# Designing a nanobody against a SpoVT-AbrB domain-containing protein

Target, a SpoVT-AbrB domain-containing protein from Thermoprotei: MMKELRLKVKVDSKGRVTIPQHIRESLSIGTGTYFEMMVDFENKQIVLKPLIKGRSEGIVLDVVVKANTAKDLYEIMNTCIEGGYDIISFNCIHGEAYECTLSVYAIDEEQASKLRRLLHNYLRI

Starting nanobody, numbered sequentially like the target: QVQLVESGGGSVQAGGSLRLSCAASGVLSRAVFTGWFRQAPGKQREFVAAIIGSDGSTYYADSVKGRFTITRDNAKNTMYLQMDSLKPEDTAVYYCNALTSNPSDGYGNYWGQGTQVTVSS

The two are predicted to dock like this:
């Protein structure tokens, strides 16, 4: 950004603030986006960082994986962490095996393709 | 960076109970995996229990299901392993582990130093 944009926003009676629509569009922030809230009590600041980069800079991958053991779940997640992937969600249903939906953020298409290769032993359909 | 410190290990008779604690210097509630592993002498490190995902679901090795309970106190930034009905085969060094993908803390795989649990027959 060449310039800092300064806006006034107001906290309502429920403690909410609105991120204006044109800012959400410019930053590719959609409905359902999670933020990390960082609070600096000394300087009385709140910084919100989206957990997902904007669409123009990164890719959200949803994959279904199958794991036989809870150790396999650890290995899947550690593979993502070691590869530099930001894990957005990981939810499992346990039947005969663990069937899990894994959502991750990849910085580009190359990283996205690499993840599928790294997880090939666990991928489902 | 996250630092993990285990405590609560010791010696106990079979059938007894122990509660392990894992205190963290980082925000444990944002870890994507937090759990316990154990290693007996001459054996490979094995998974024991974990809290996985944002919904806080718990997972257990078959050998400890029904006897061990993992919990996390986010206010104290501490994870616990309650071990009941202990058996001699539970004797091991127990390690806590956390996997983070928090952008503020970076990406990491963190281990504690281990705490000894000894179960006598």
């Amino acid at each position: 950004m060449m310039k800092e944009l300064r806006l006034k926003v107001k906290v309502d009676s429920k403690g909410r603030v609105t991120i204006p629509q044109h800012i959400r569009e410019s930053l590719s922030i959609g409905t359902g986006t999670y933020f990390e809230m960082m609070v600096d009590f000394e300087n009385k600041q709140i910084v919100l960082k989206p957990l997902i980069k904007g669409r123009s800079e990164g890719i959200v991958l949803d994959v279904v994986v199958k794991a036989n053991t809870a150790k396999d779940l650890y290995e899947i997640m550690n593979t993502c962490i070691e590869g530099g992937y930001d894990i957005i969600s990981f939810n499992c249903i346990h039947g005969e095996a663990y069937e899990c939906t894994l959502s991750v953020y990849a910085i580009d298409e190359e990283q996205a393709s690499k993840l599928r290769r790294l997880l090939h032993n666990y991928l489902r359909i | 960076q996250v630092q993990l410190v285990e405590s609560g290990g010791g010696s106990v008779q079979a059938g007894g109970s122990l509660r392990l604690s894992c205190a963290a210097s980082g925000v444990l509630s944002r870890a994507v995996f937090t759990g316990w592993f154990r290693q007996a002498p001459g054996k490979q490190r094995e998974f024991v229990a974990a809290i996985i995902g944002s919904d806080g679901s718990t997972y257990y090795a078959d050998s400890v299901k029904g006897r061990f309970t993992i919990t996390r106190d986010n206010a104290k930034n501490t994870m616990y392993l309650q071990m009941d009905s202990l058996k001699p085969e539970d004797t091991a060094v127990y390690y806590c582990n956390a996997l983070t993908s928090n952008p503020s803390d970076g990406y990491g795989n963190y281990w504690g130093q281990g705490t000894q649990v000894t179960v006598s027959s």

All structures and binding effects described here are predicted by computation, and none has been measured.

## CDR1 and the target helix

Step 1. What does R30D/F33I do? Binder R30 forms a salt bridge with target E36, and F33 rests on target Y74 and M77.

Result: Predicted affinity decreases sharply, and no reliable pose emerges. Aspartate could repel E36 and isoleucine lacks the aromatic ring, but their effects cannot be separated.

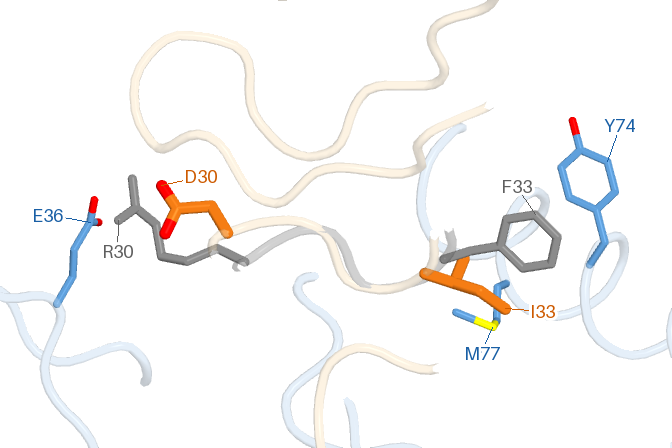
R30D/F33I overlaid on the earlier pose, with old side chains gray, new ones orange, and target E36, Y74 and M77 blue. Each close-up shows one of several predicted models, with close polar atoms joined by dashes; the discussion ignores those that don't recur across predictions.

Step 2. What about F33L alone, at the same contact with target Y74 and M77?

Result: The variant is a poorer predicted binder, with an uncertain pose. Leucine is hydrophobic too, so the ring's size or flat shape probably matters.

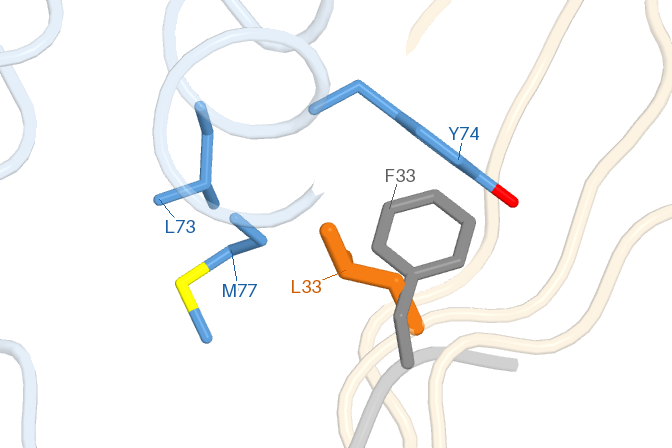
F33L beside target L73, Y74 and M77.

Step 3. How does V32I/S104G fare? Binder V32 lies against target M77 and I87, while S104 has no lasting contact.

Result: Predicted affinity is essentially unchanged, and the starting design stays. I32 meets the same residues, suggesting room for one more carbon, and G104 remains out of contact.

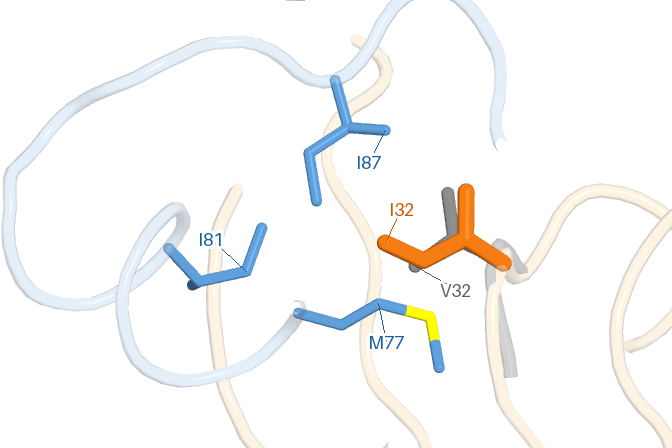
V32I beside target M77, I81 and I87.

## CDR3, CDR2 and the target strands

Step 4. What follows from S101V? Binder S101 hydrogen-bonds to the backbone of target I87.

Result: This is a predicted loss, and the binder cannot be placed with confidence. Valine has no hydroxyl to make that bond, which may explain it.

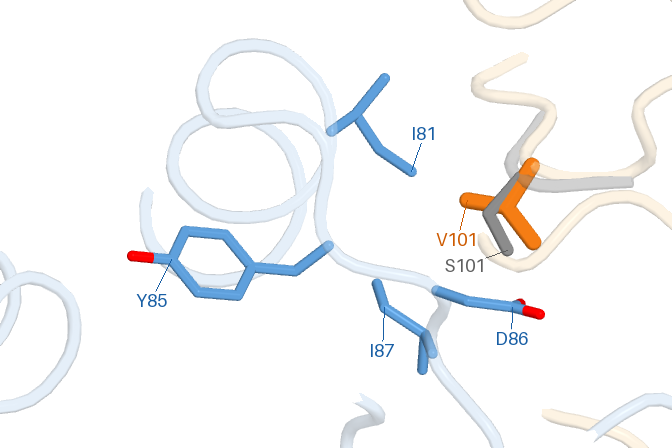
S101V overlaid on the earlier pose, with target I81, Y85, D86 and I87.

Step 5. What does N102L/Y107P do? Binder N102 hydrogen-bonds to target E36, and Y107 leans on target G84 and D86.

Result: Predicted affinity increases, and both swaps are kept. L102 lies against target E36, L51 and D86, P107 makes no stable contact, and binder N74 now meets target F41. Broader packing or a stiffer loop could be responsible.

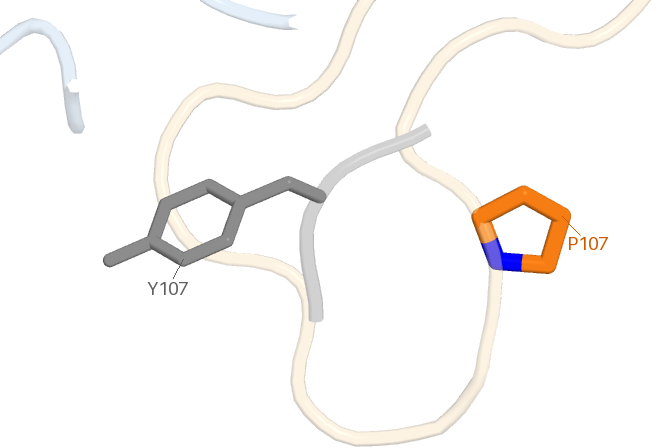
Y107P, with the old binder overlaid on the new pose.

Step 6. How does G53A/L102M compare? Binder G53 grazes target F90, and L102 touches target E36, L51 and D86.

Result: The pair is expected to give a stronger binder and is carried forward. A53 has no lasting contact, and M102 retains only E36 and L51. However, binder S54 gains hydrogen bonds to target N91 and the F90 backbone. Alanine may steady CDR2, though neither swap is tested alone.

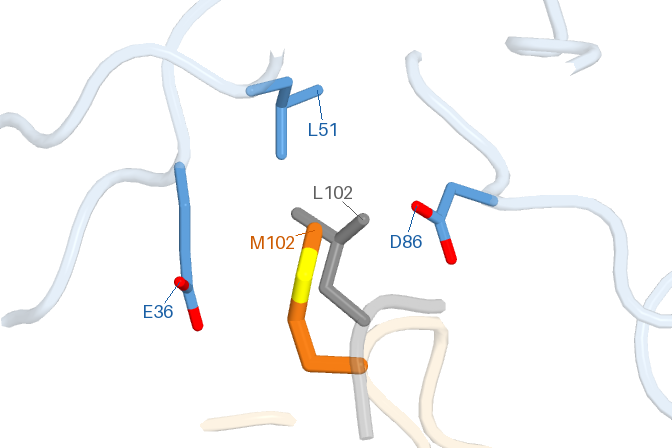
L102M beside target E36, L51 and D86.

## Across the helix and sheet

Step 7. What happens with F33L/T100G? Binder F33 sits on target Y74 and M77, and T100 brushes target I81.

Result: The predicted loss is large. Both positions keep their partners, but binder M102 leaves target E36, and binder N109 loses its hydrogen bond to target Y74. Glycine may loosen CDR3, adding to the cost of removing the ring.

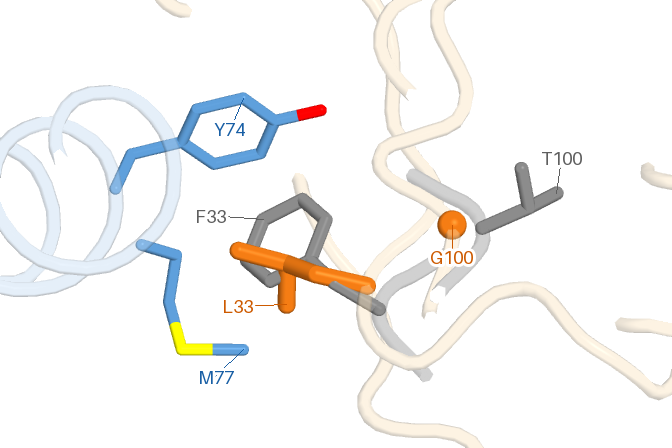
F33L/T100G with target Y74 and M77.

Step 8. What is the effect of R30K/Y59F? Binder R30 pairs with target E36, and Y59 rests on target L73 and Y98.

Result: Predicted affinity decreases. F59 keeps both contacts, but K30 forms no salt bridge despite its charge. Arginine's reach or tyrosine's hydroxyl could be what is missed.

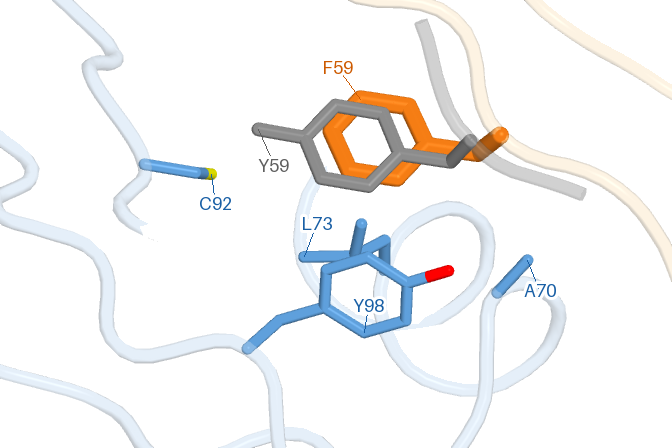
Y59F beside target A70, L73, C92 and Y98.

Step 9. How does F33L alone behave in the best design so far, where F33 still covers target Y74 and M77?

Result: It is expected to be a weaker binder. L33 touches both, yet other contacts go: binder V32 with target I87, S54 with target N91, and M102 with target L51. The ring may help seat the whole binder. The milder loss than in step 7 suggests that T100G also hurts there.

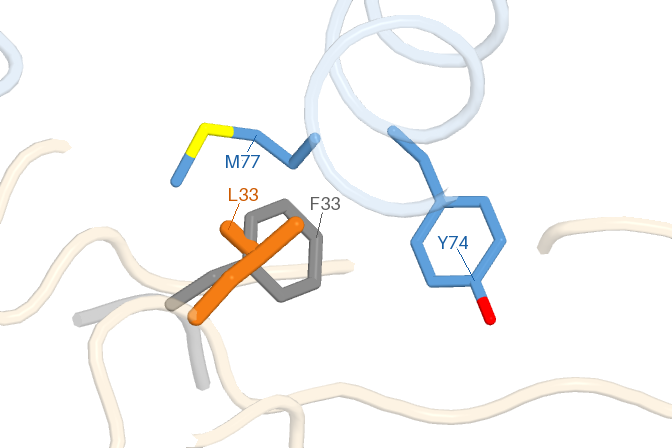
F33L beside target Y74 and M77.

Step 10. What does I52V/S54R do? Binder I52 contacts target M77 and F90. S54 sits against target S89 and hydrogen-bonds to N91 and the F90 backbone.

Result: This pair is a predicted loss. V52 loses steady contact and R54 only skims S89, although binder N97 gains packing and a hydrogen bond with target Y74. Valine may be too short, arginine too bulky, or both.

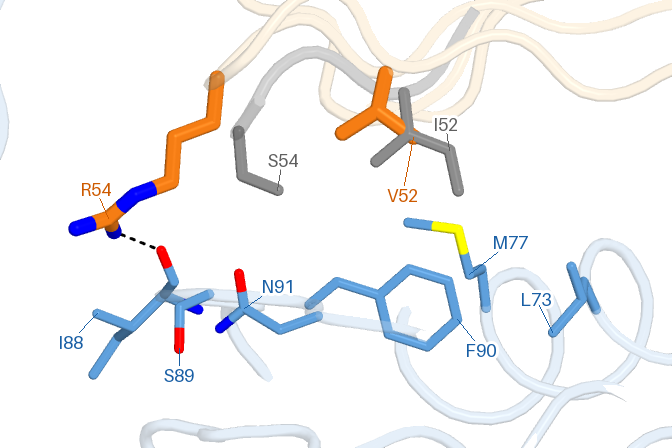
I52V/S54R with target L73, M77, I88, S89, F90 and N91.

## Around target I87 and N91

Step 11. What about S101N? In the best design so far, binder S101 only grazes target I81, Y85, D86 and I87.

Result: The variant is a better predicted binder, and N101 is kept. It nestles against D86 and I87 and hydrogen-bonds to the I87 backbone. Binder M102 trades its packing on target E36 and L51 for a hydrogen bond from its own backbone to D86. The longer polar side chain probably reaches the strand more easily than serine.

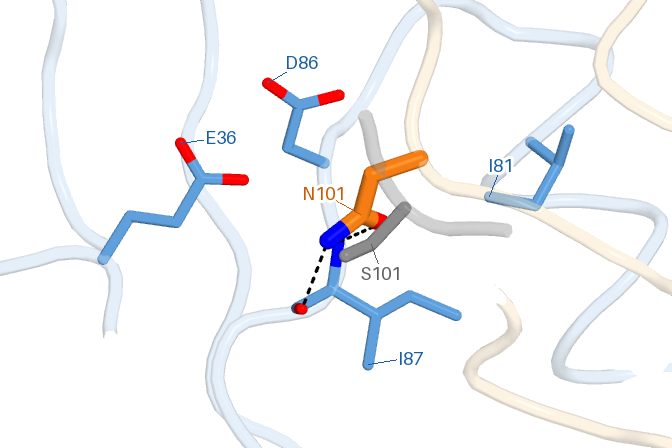
S101N beside target E36, I81, D86 and I87.

Step 12. How does V32Y/G108M fare? Binder V32 touches target M77 and I87, and G108 brushes target I81.

Result: Predicted affinity decreases steeply, and the pose moves. Y32 also reaches target F90, M108 still only brushes I81, and binder Y59 gains target A70. Meanwhile binder I52 loses F90, and S54 loses target S89 and N91. Tyrosine may crowd out CDR2, though G108M could contribute.

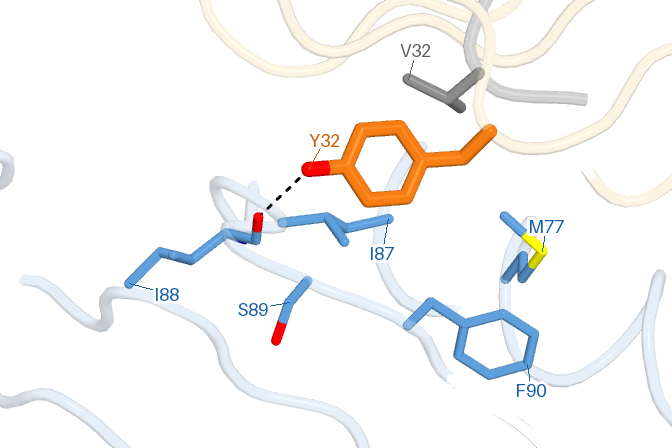
V32Y beside target M77, I87, I88, S89 and F90.

Step 13. What does D55N change? Binder D55 lightly touches target F90, N91 and C92.

Result: There is no clear predicted change, so D55 stays. N55 hydrogen-bonds to target N91, but binder M102 loses its bond to target D86, and the two may cancel.

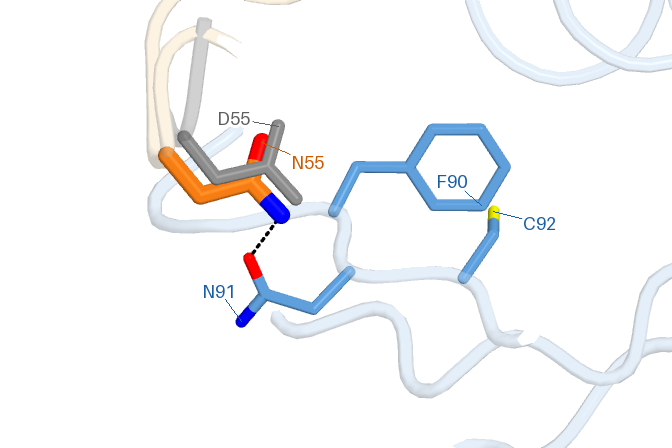
D55N beside target F90, N91 and C92.

## The interface rim

Step 14. What comes of A31I, where binder A31 has no lasting target contact?

Result: It brings a predicted gain and is carried forward. I31 makes no stable contact either, and the hydrogen bond to target N91 passes from binder S54 to D55. These contacts do not explain the gain.

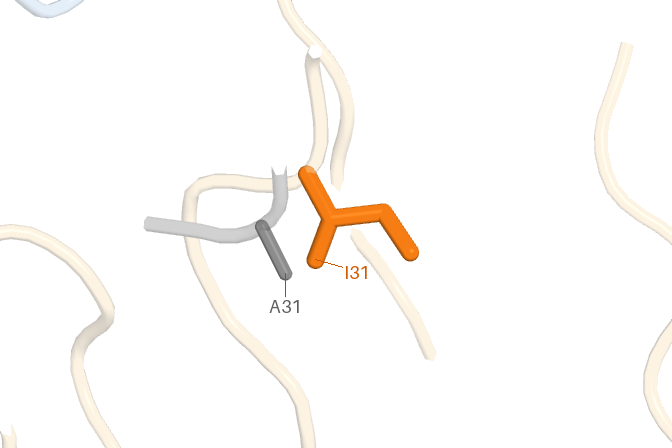
A31I in close-up.

Step 15. And T58A, where binder T58 likewise lacks a steady target partner?

Result: Predicted affinity stays about level, and T58 is retained. A58 is also out of contact, so this side chain seems to matter little.

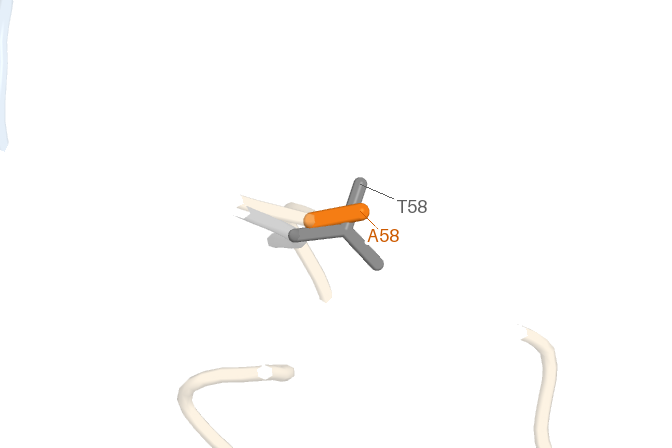
T58A in close-up.

## CDR3 between strand and helix

Step 16. What does N101H do? Binder N101 lies against target D86 and I87 and hydrogen-bonds to the I87 backbone.

Result: The variant is a much poorer predicted binder. H101 scarcely reaches either residue, and the bond is gone. Together with serine, valine and asparagine, this suggests that the site needs both polarity and a compact shape.

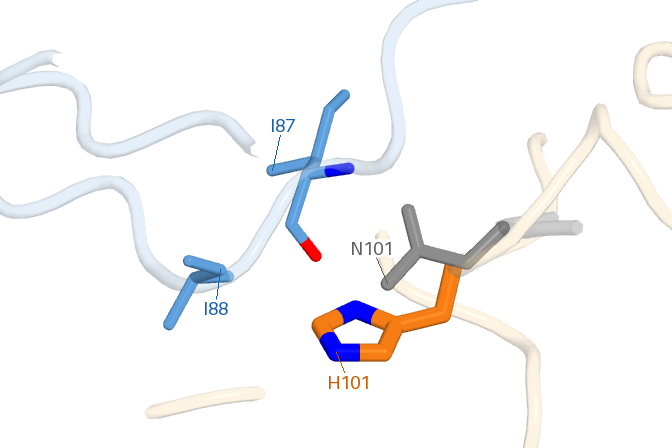
N101H with target I87 and I88, the old binder overlaid on the new pose.

Step 17. What happens with Y59F/L99H? Binder Y59 contacts target L73, C92 and Y98, and L99 contacts target Y74, M77 and N78.

Result: A large predicted loss comes with a shifted pose. H99 hydrogen-bonds to target Y74 and reaches I81 but leaves M77. F59 gives up C92 and adds target A70, Y74 and M77. Binder F33 and F47 gain contacts, while V32 loses M77 and S54 loses target S89 and F90. A polar ring may suit this greasy patch poorly, though Y59F could share the cost.

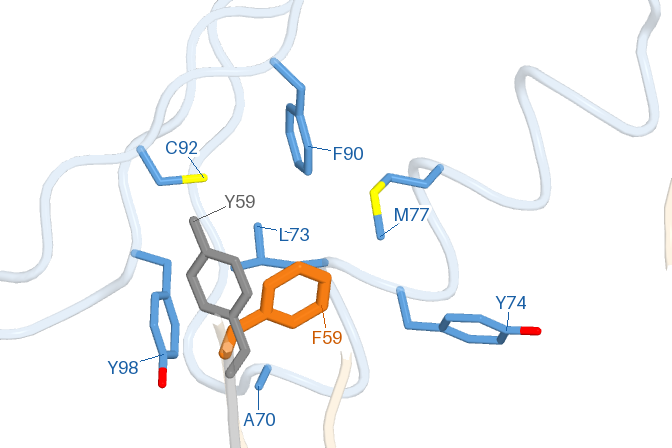
Y59F beside target A70, L73, Y74, M77, F90, C92 and Y98.

## What this target wants

The best design comes from step 14 and carries A31I/G53A/S101N/N102M/Y107P. It has a confidently modelled interface and is expected to be a much stronger binder than the start.

Final sequence: QVQLVESGGGSVQAGGSLRLSCAASGVLSRIVFTGWFRQAPGKQREFVAAIIASDGSTYYADSVKGRFTITRDNAKNTMYLQMDSLKPEDTAVYYCNALTNMPSDGPGNYWGQGTQVTVSS

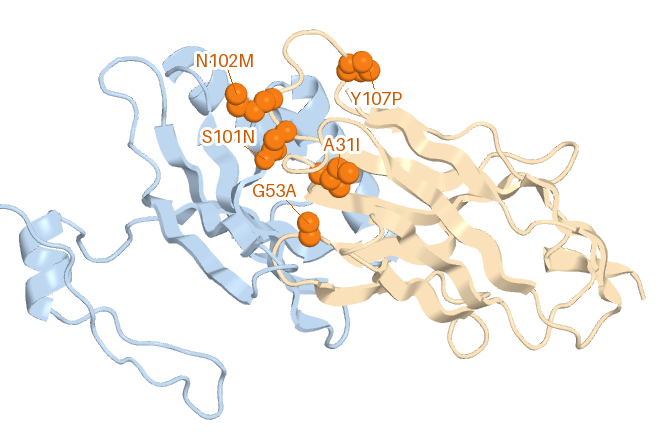
The final complex, with the target pale blue, the binder pale orange and side chains that differ from the start as orange spheres.

The predictions favor hydrophobic cover for the target helix. Binder F33 and L99 lie over target Y74 and M77, supported by F37 and F47, while binder N109 hydrogen-bonds to target Y74 and N78. Binder position 33 does best with phenylalanine, and position 32 accepts valine or isoleucine. Binder I52 spans target M77 and F90, and Y59 covers target L73, C92 and Y98.

Along the target strands, the predictions favor compact polar groups. Binder N101 bonds to the target I87 backbone, S54 to the F90 backbone and D55 to N91, while the backbone of binder M102 bonds to target D86. Binder I31, A53 and P107 are worth retaining despite lacking steady contacts, although only I31 is tested alone.

The clearest swaps to avoid are leucine at binder position 33 and valine or histidine at 101. Replacing binder R30, I52, S54, Y59, L99, T100 or G108, or putting tyrosine at 32, also accompanies predicted losses, but each is tested only in a pair, so its own cost remains uncertain.